Redesigning a two-helix minibinder against a trypanosome cysteine peptidase inhibitor

The target is the inhibitor of cysteine peptidase from Trypanozoon, a protein that blocks papain-like proteases; the sequence used may be one domain of it. The binder is a 77-residue minibinder whose contacts come from two helices. Everything below, structures and outcomes alike, was computed by a model and not measured, so whether any of these designs truly binds is unknown.

Target sequence: MSHNLFTEEDNNKTIRMVIGETFTIELKSNPTTGYTWLRSGLAGTELSDCTFAIQSKFNNRAPHDNHKNHRRLLVGAGGTMVLEVKALKPGKHTLSLAYGRPWVGFNAAAKRYNIHVEATA

Starting binder sequence: SEEEELEAYFENFERKLEYDIRELERYIERQEREAGGSGRDSRRLRSLRRILRFFRNVLEQLKEERRETMREVRREQ

Here is the predicted structure of the unmutated complex.
Amino acid sequence: MSHNLFTEEDNNKTIRMVIGETFTIELKSNPTTGYTWLRSGLAGTELSDCTFAIQSKFNNRAPHDNHKNHRRLLVGAGGTMVLEVKALKPGKHTLSLAYGRPWVGFNAAAKRYNIHVEATA
Amino acid sequence: SEEEELEAYFENFERKLEYDIRELERYIERQEREAGGSGRDSRRLRSLRRILRFFRNVLEQLKEERRETMREVRREQ
Repeated sequence: MSHNLFTEEDNNKTIRMVIGETFTIELKSNPTTGYTWLRSGLAGTELSDCTFAIQSKFNNRAPHDNHKNHRRLLVGAGGTMVLEVKALKPGKHTLSLAYGRPWVGFNAAAKRYNIHVEATA
Repeated sequence: SEEEELEAYFENFERKLEYDIRELERYIERQEREAGGSGRDSRRLRSLRRILRFFRNVLEQLKEERRETMREVRREQ
């Protein structure tokens, strides 16, 4: 994988990268349900740590361009959580994510996602 | 009516998200108390506050979408 974009289809894949490079993960998300993507294994709260610097944003699906026929609403449509990830340490590391609610723990996570990173200086 | 159905649809999502935000607020308050003064600046608490801010923004977007949608529905009637 020489390109920098990964999705649900890439779950559990191994990628190789240089420290300081970024890659992007795009995952389906609907935050009106109270669910979001969290880091698993560290009480699931902070996306970034000493191994990975992560910036995230949420992109809504595009609204329906012909409102006369049907009402396509963002509230029911969801969107995409976009994670820009930078490896900070050399070696073999796993980025583990869970789709859940932080206040109820992660035993009920609806989805899980992993990317194995082999990072070189 | 379409108006009544849409109002109920939006209210259902708003109520559920408002409940989840309150639960997250309570969770954060408990985490702050359990950690004492030093824990208020932890990475965990900063992340939780960021998530709370995110959900609050989602709620505001939902309210705006409701206002716009209901305005359109009433104009079409």

The site on the target is mostly loop. It includes the stretch from Pro31 to Thr36, the segment around Thr45 and Glu46, the region from Ser56 to Asn60, and the loop carrying Pro102 and Trp103. Arg71 and the neighbouring Leu73, Leu74 and Val75 form another edge. In the starting pose, binder helix 1 laid Leu24 and Tyr27 against target Trp103, while helix 2 set Phe54, Phe55 and Val58 near target Pro31. Binder Glu2, Glu72 and Glu76 formed salt bridges with target Arg71.

1. The first mutant carried V73L+E76S, both on helix 2 near target Arg71. Together they appeared to impair binding to the target in the model. Val73 had only grazed Arg71, and the leucine did no more. Glu76 had formed a salt bridge with Arg71, which serine, having no charge, could not keep. Binder Phe10 also lost its contact with target Leu73. The missing charge pair is one candidate for the drop, but the contacts do not settle it. The current lead remained the starting design.

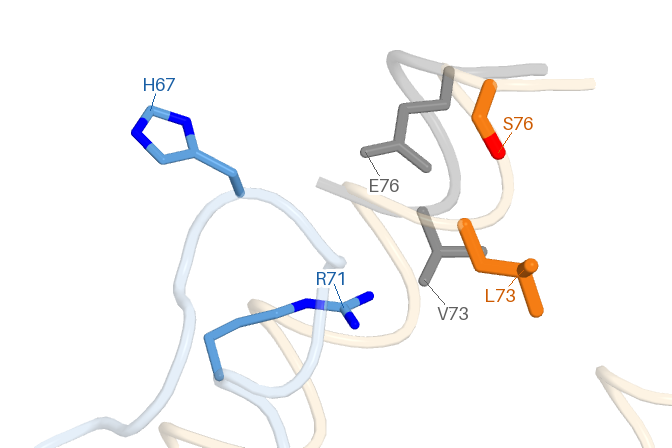
Close-up of V73L and E76S near target His67 and Arg71, with the old side chains gray, the new ones orange and the target's residues blue. The close-ups each come from a single predicted structure, whose polar contacts are dashed; only those that persist from model to model count as bonds in the text.

2. Next came F10L+E23K+F55L. Carrying these, the binder was predicted to attach to the target far less firmly. In the lead, Phe10 sat against target Leu73 and Val75, Glu23 against Trp103, and Phe55 against Pro31, Gly34 and Thr36. The model gave no trustworthy pose for the mutant, so its new contacts cannot be read and no single replacement can be blamed. The lead was unchanged.

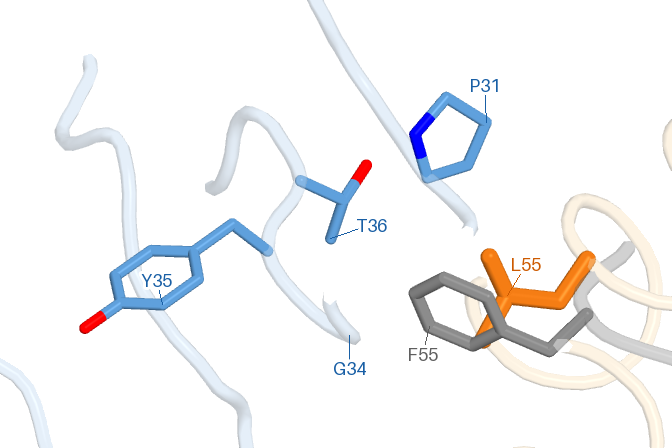
Close-up of F55L, with target Pro31, Gly34, Tyr35 and Thr36 drawn.

3. The third mutant paired E23K on helix 1 with R43Y on helix 2. As a result, predicted affinity held at about the same level. Lys23 still lay against target Trp103, as Glu23 had, and Tyr43 still rested on target Glu46, as Arg43 had. Keeping both contacts probably explains the small effect: the long carbon chain of lysine can cover an aromatic ring much as glutamate's did. With no gain, neither replacement was carried forward.

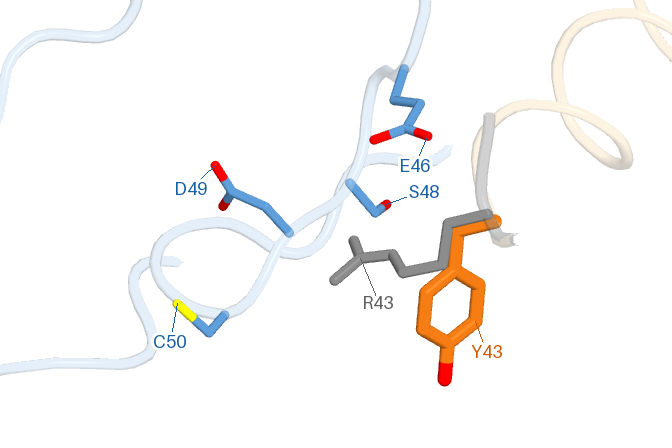
Close-up of R43Y, with target Glu46, Ser48, Asp49 and Cys50 drawn.

4. E2D+L24Q changed two positions on helix 1, and the pair appeared to impair binding severely in the model. Glu2 had formed a salt bridge with target Arg71, and aspartate keeps the charge on a shorter side chain. Leu24 had packed on target Pro102 and Trp103. No reliable pose emerged, but polar glutamine is probably a poor substitute for leucine on that nonpolar surface. The lead stayed in place.

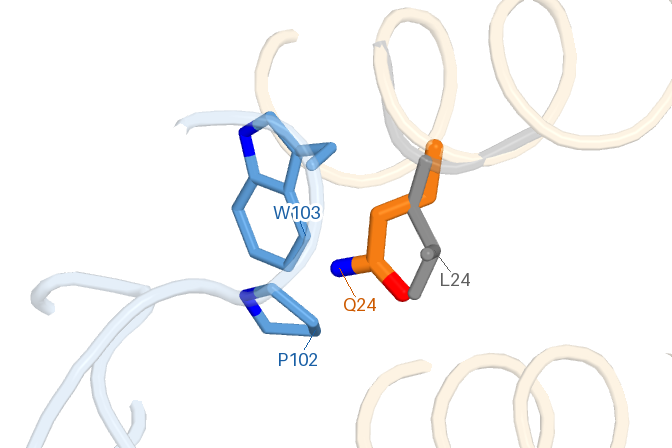
Close-up of L24Q, with target Pro102 and Trp103 drawn.

5. With E23I+E65V, the binder was predicted to attach less firmly. Ile23 kept the contact with target Trp103. Glu65, on helix 2, had packed on target Leu73 and Leu74 and hydrogen-bonded through its side chain to the backbone of Leu74 and Val75; Val65 made no steady contact. Binder Glu2 lost its salt bridge with Arg71, and Tyr9 and Phe10 came away from Leu73. Valine's side chain cannot hydrogen-bond, which accounts for the lost bonds, though perhaps not for the whole decline. The lead was retained.

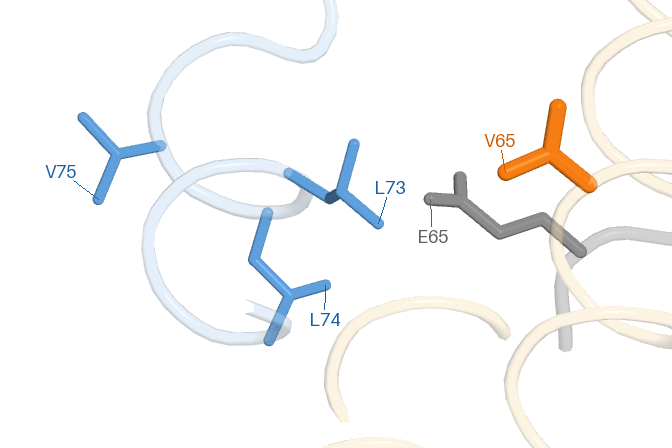
Close-up of E65V, with target Leu73, Leu74 and Val75 drawn.

6. The next mutant combined E14I+D20Q+E23V, all on helix 1. As a result of the three, predicted affinity increased by a large margin. Ile14, like Glu14, touched nothing steadily. Asp20 had packed on target Gly34 and Trp103 and paired with Arg101; Gln20 instead hydrogen-bonded through its side chain to the backbone of Thr32 and packed on Thr32, Thr33 and Gly34. Val23 stayed on Trp103. The whole pose shifted: binder Leu17 reached Pro31, Phe54 moved from Pro31 to Ser56 and Lys57, Phe13 left Val75 and Leu48 left Thr45. Glutamine's uncharged polar group probably suits the Thr32 backbone, but the gain belongs to the trio. All three replacements were carried forward in the new current lead.

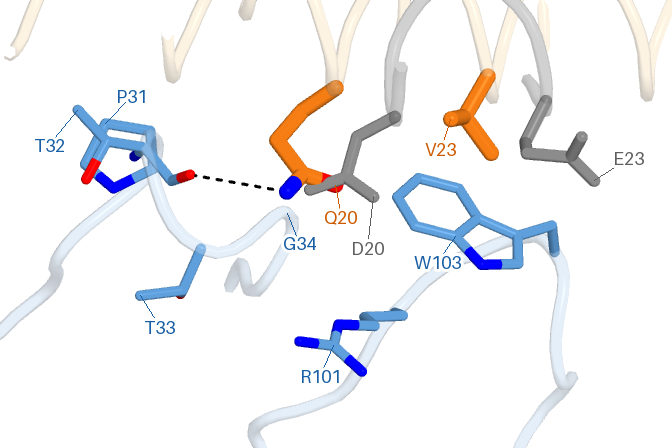
Close-up of D20Q and E23V, with target Pro31, Thr32, Thr33, Gly34, Arg101 and Trp103 drawn.

7. On this lead, V23M+F55Q appeared to impair binding severely, again by prediction. Met23 only skimmed target Trp103, where Val23 had packed. Gln55 kept faint touches on Pro31 and Gly34, where Phe55 had packed on both and on Thr36. Weakening two nonpolar contacts at once is the likeliest reason, though the pair was never separated. Neither replacement was kept.

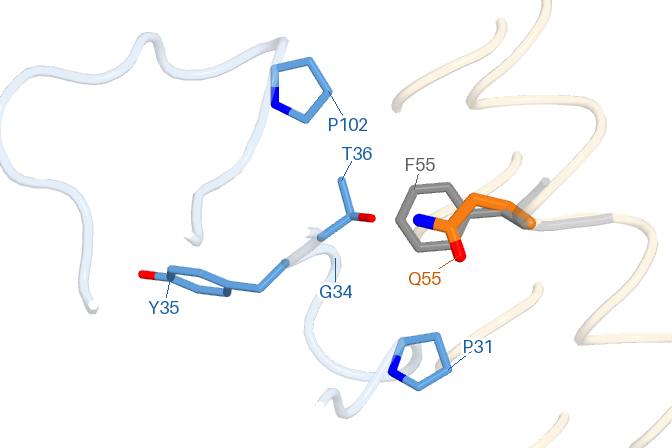
Close-up of F55Q, with target Pro31, Gly34, Tyr35, Thr36 and Pro102 drawn.

8. R44W+E65Q+E72W altered three helix 2 positions, and the binder was predicted to attach less firmly. Arg44 had made only slight contact with the target, whereas Trp44 packed on Gly44 and Pro102. Gln65 kept the hydrogen bond that Glu65 now made to target Asn60. Glu72 had brushed Arg71; Trp72 packed on His67 instead. Binder Arg46 took over the salt bridge to target Glu46 from binder Arg50. These contacts do not explain the loss, since several improved. The lead did not change.

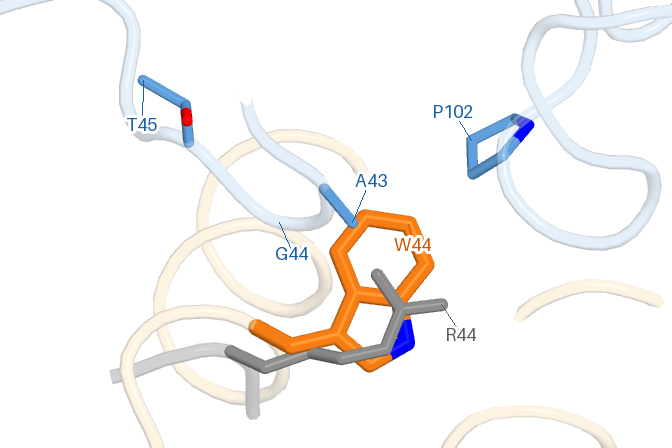
Close-up of R44W, with target Ala43, Gly44, Thr45 and Pro102 drawn.

9. The F13Y+V23W+F55R mutant followed. As a result of these replacements, predicted affinity decreased sharply. Phe13 had packed on target Thr32 and Ala77, Val23 on Trp103, and Phe55 on Pro31, Gly34 and Thr36. The mutant had no dependable pose. Arginine's charge may fit poorly where Phe55 had been packed, but the other two changes could share the cost. The previous lead stood.

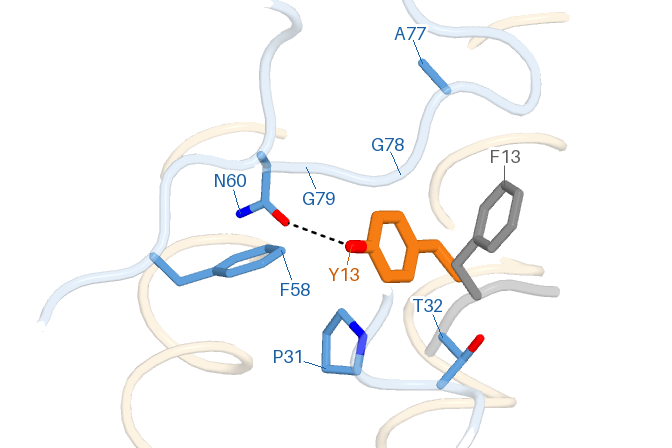
Close-up of F13Y, with target Pro31, Thr32, Phe58, Asn60, Ala77, Gly78 and Gly79 drawn.

10. K16Y+L24E+E65H appeared to impair binding severely in the model. Lys16 had made only a light contact with target Thr32, Leu24 had packed on Pro102 and Trp103, and Glu65 had hydrogen-bonded to Asn60. The predicted pose was again too uncertain to read. A charged glutamate probably suits the Pro102 and Trp103 surface badly, in keeping with the earlier mutant that put glutamine there, also in combination. None of the three was carried forward.

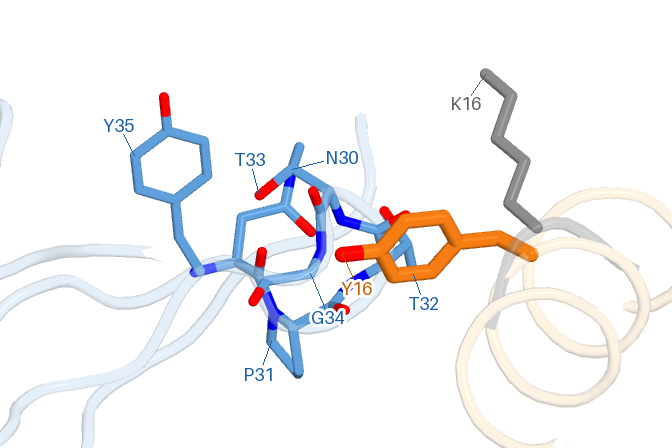
Close-up of K16Y, the variant laid onto the earlier design's pose, with target Asn30, Pro31, Thr32, Thr33, Gly34 and Tyr35 drawn.

11. Then came S47A+R53Q on helix 2, and the binder was predicted to attach more firmly. Ser47 had hydrogen-bonded to target Thr45 and to the backbone of Glu46, and had packed on Glu46. Ala47 gave up those bonds but packed on Gly44, Thr45 and Glu46. Position 53 had no steady contact before or after. The wider packing of a small nonpolar side chain may have repaid the lost hydrogen bonds, though R53Q cannot be excluded as a contributor. Both replacements joined the new current lead.

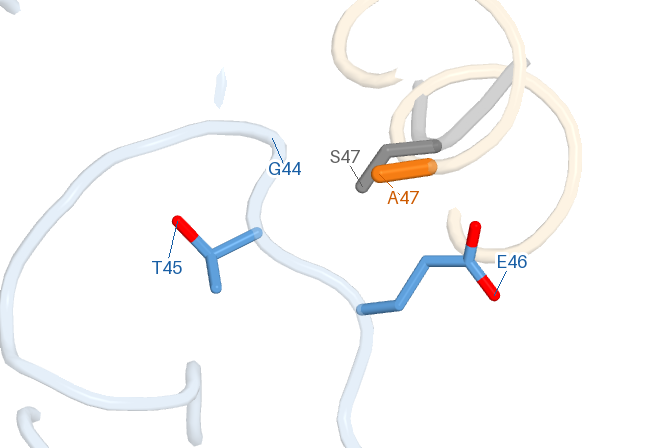
Close-up of S47A, with target Gly44, Thr45 and Glu46 drawn.

12. I51H+F55S+E76A was tried next. As a result, predicted affinity decreased. Ile51 had packed on target Leu38 and Pro102; His51 kept Pro102 but exchanged Leu38 for Thr36. Ser55 and Ala76 made no steady contact, so the Phe55 packing and the Glu76 salt bridge with Arg71 were gone. The pose shifted, bringing binder Glu2, Glu5 and Leu6 against Arg71, Leu74 and His70 respectively, while Leu24 left Pro102, and Glu72 and Val73 lost Arg71. Polar histidine is probably less at home than isoleucine beside Leu38, but its share of the loss is unknown. The lead held its place.

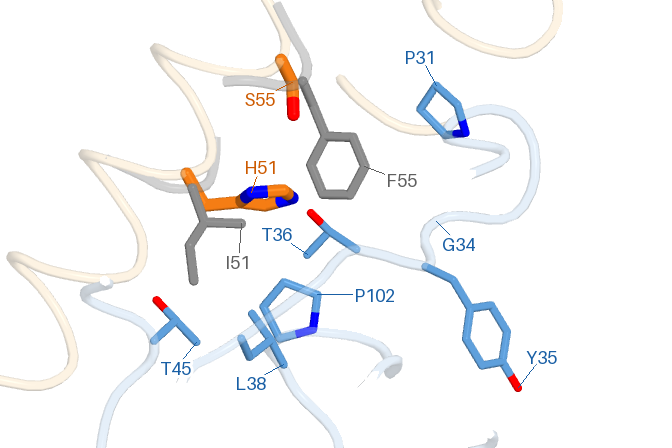
Close-up of I51H and F55S, with target Pro31, Gly34, Tyr35, Thr36, Leu38, Thr45 and Pro102 drawn.

13. V58A+T69V appeared to impair binding to the target, by the model's reckoning. Ala58 still packed on target Phe58 and added Pro31, and Val69 stayed on Arg71 as Thr69 had. Elsewhere, binder Phe13 lost Pro31 and Phe58, and Leu17 replaced Lys16 on Thr32. Alanine offers less nonpolar surface than valine, a possible reason for the decline. Neither replacement was adopted.

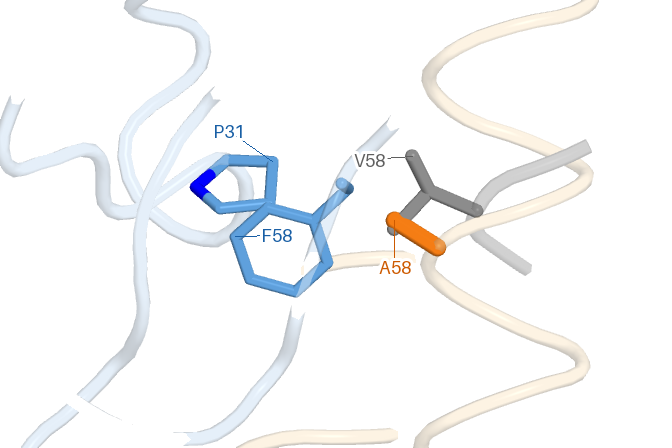
Close-up of V58A, with target Pro31 and Phe58 drawn.

14. With T69V+E76R, the binder was predicted to attach with about equal firmness. Val69 no longer held target Arg71, and Arg76 lost the salt bridge, as expected when two positive charges face each other. Glu72 and Val73 let go of Arg71 as well. That so much contact could vanish without a predicted penalty suggests this edge contributes modestly. The lead was kept.

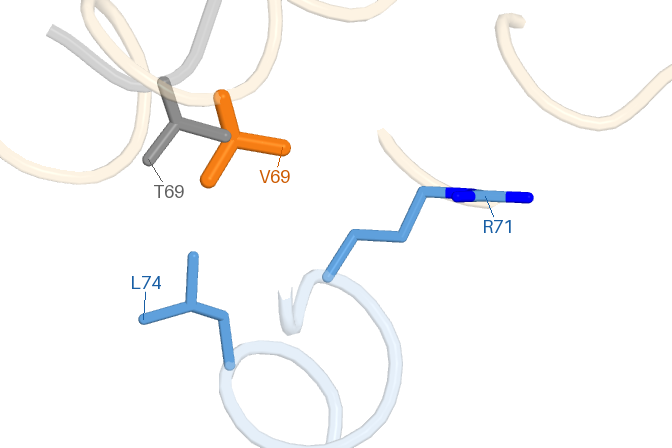
Close-up of T69V, with target Arg71 and Leu74 drawn.

15. E65R+T69V left predicted affinity about where it was. Arg65 lost the hydrogen bond to target Asn60 and merely brushed Leu74, while Val69 packed on Arg71. Binder Tyr9 gained packing on Arg72 and a side-chain hydrogen bond to its backbone, which may have offset the loss. Phe13, Lys16 and Leu17 rearranged just as they had with V58A+T69V, so that rearrangement alone does not explain the earlier decline. The lead carried on unchanged.

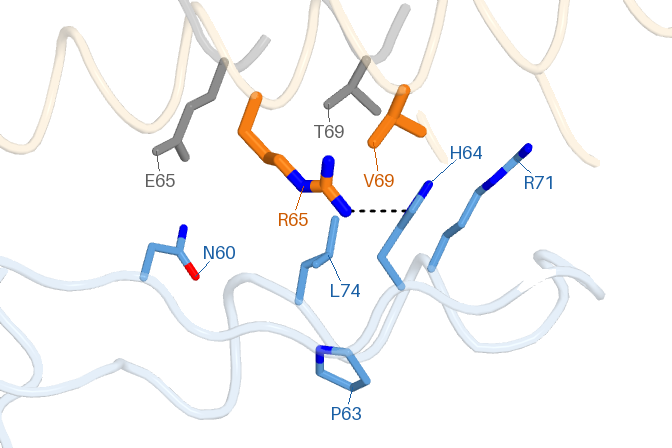
Close-up of E65R and T69V, with target Asn60, Pro63, His64, Arg71 and Leu74 drawn.

16. F55N+L62V appeared to have no real effect on predicted binding. Asn55 barely met target Pro31, having lost the packing of Phe55 on Pro31, Gly34 and Thr36. Val62 made slight contact with Asn60, where Leu62 had packed on both Phe58 and Asn60. The contacts do not explain why so much lost packing cost so little. Neither replacement was carried forward.

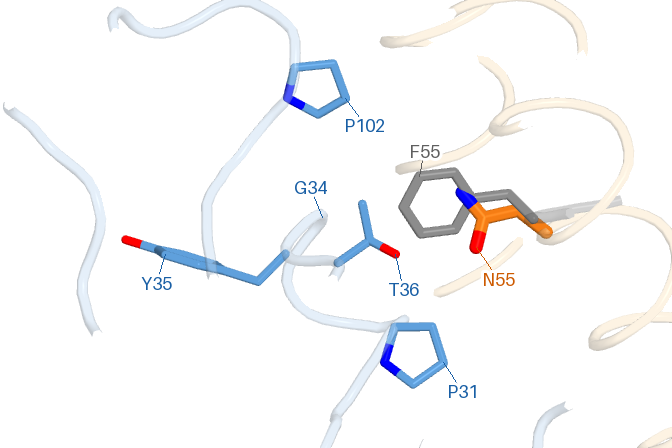
Close-up of F55N, with target Pro31, Gly34, Tyr35, Thr36 and Pro102 drawn.

The best design overall was therefore the S47A+R53Q mutant, which also carried E14I, D20Q and E23V. It was predicted to bind far better than the starting design, with a confident modelled interface.

Final binder sequence: SEEEELEAYFENFIRKLEYQIRVLERYIERQEREAGGSGRDSRRLRALRRILQFFRNVLEQLKEERRETMREVRREQ

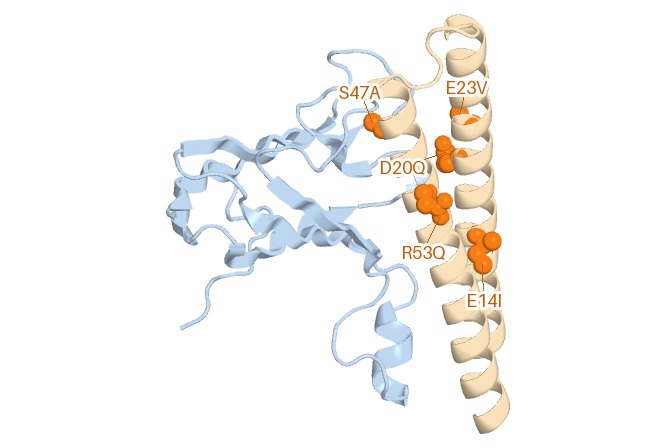
The whole final complex, with the target pale blue, the binder pale orange and the side chains that differ from the start shown as orange spheres.

What the predictions favor, for this target, is a nonpolar face on helix 1 against Pro102 and Trp103. Position 24 seems to want leucine: both mutants with a polar or charged residue there fared far worse, though always alongside other changes. Position 23 is more forgiving. Valine belongs to the best design, and lysine was tolerated in the starting one, but methionine and tryptophan appeared only in mutants that did much worse. At position 20, an uncharged polar side chain such as glutamine can reach the Thr32 backbone.

On helix 2, the predictions favor a small nonpolar residue at 47, beside Gly44, Thr45 and Glu46, and isoleucine at 51, against Leu38 and Pro102. Valine at 58, facing Phe58, is a sensible default. Phenylalanine at 55 is also the safer choice near Pro31, Gly34 and Thr36; leucine, glutamine, arginine and serine all came with losses, yet asparagine did not, so the aromatic ring is not strictly required.

The Arg71 edge accepts acidic partners, but position 76 gave mixed results: serine and alanine accompanied declines, while arginine did not. Position 65 can hydrogen-bond to Asn60, though arginine there was tolerated without that bond. The main things to avoid are polar or charged replacements at 24 and several simultaneous changes to the packed nonpolar positions, where the predicted pose most often fell apart.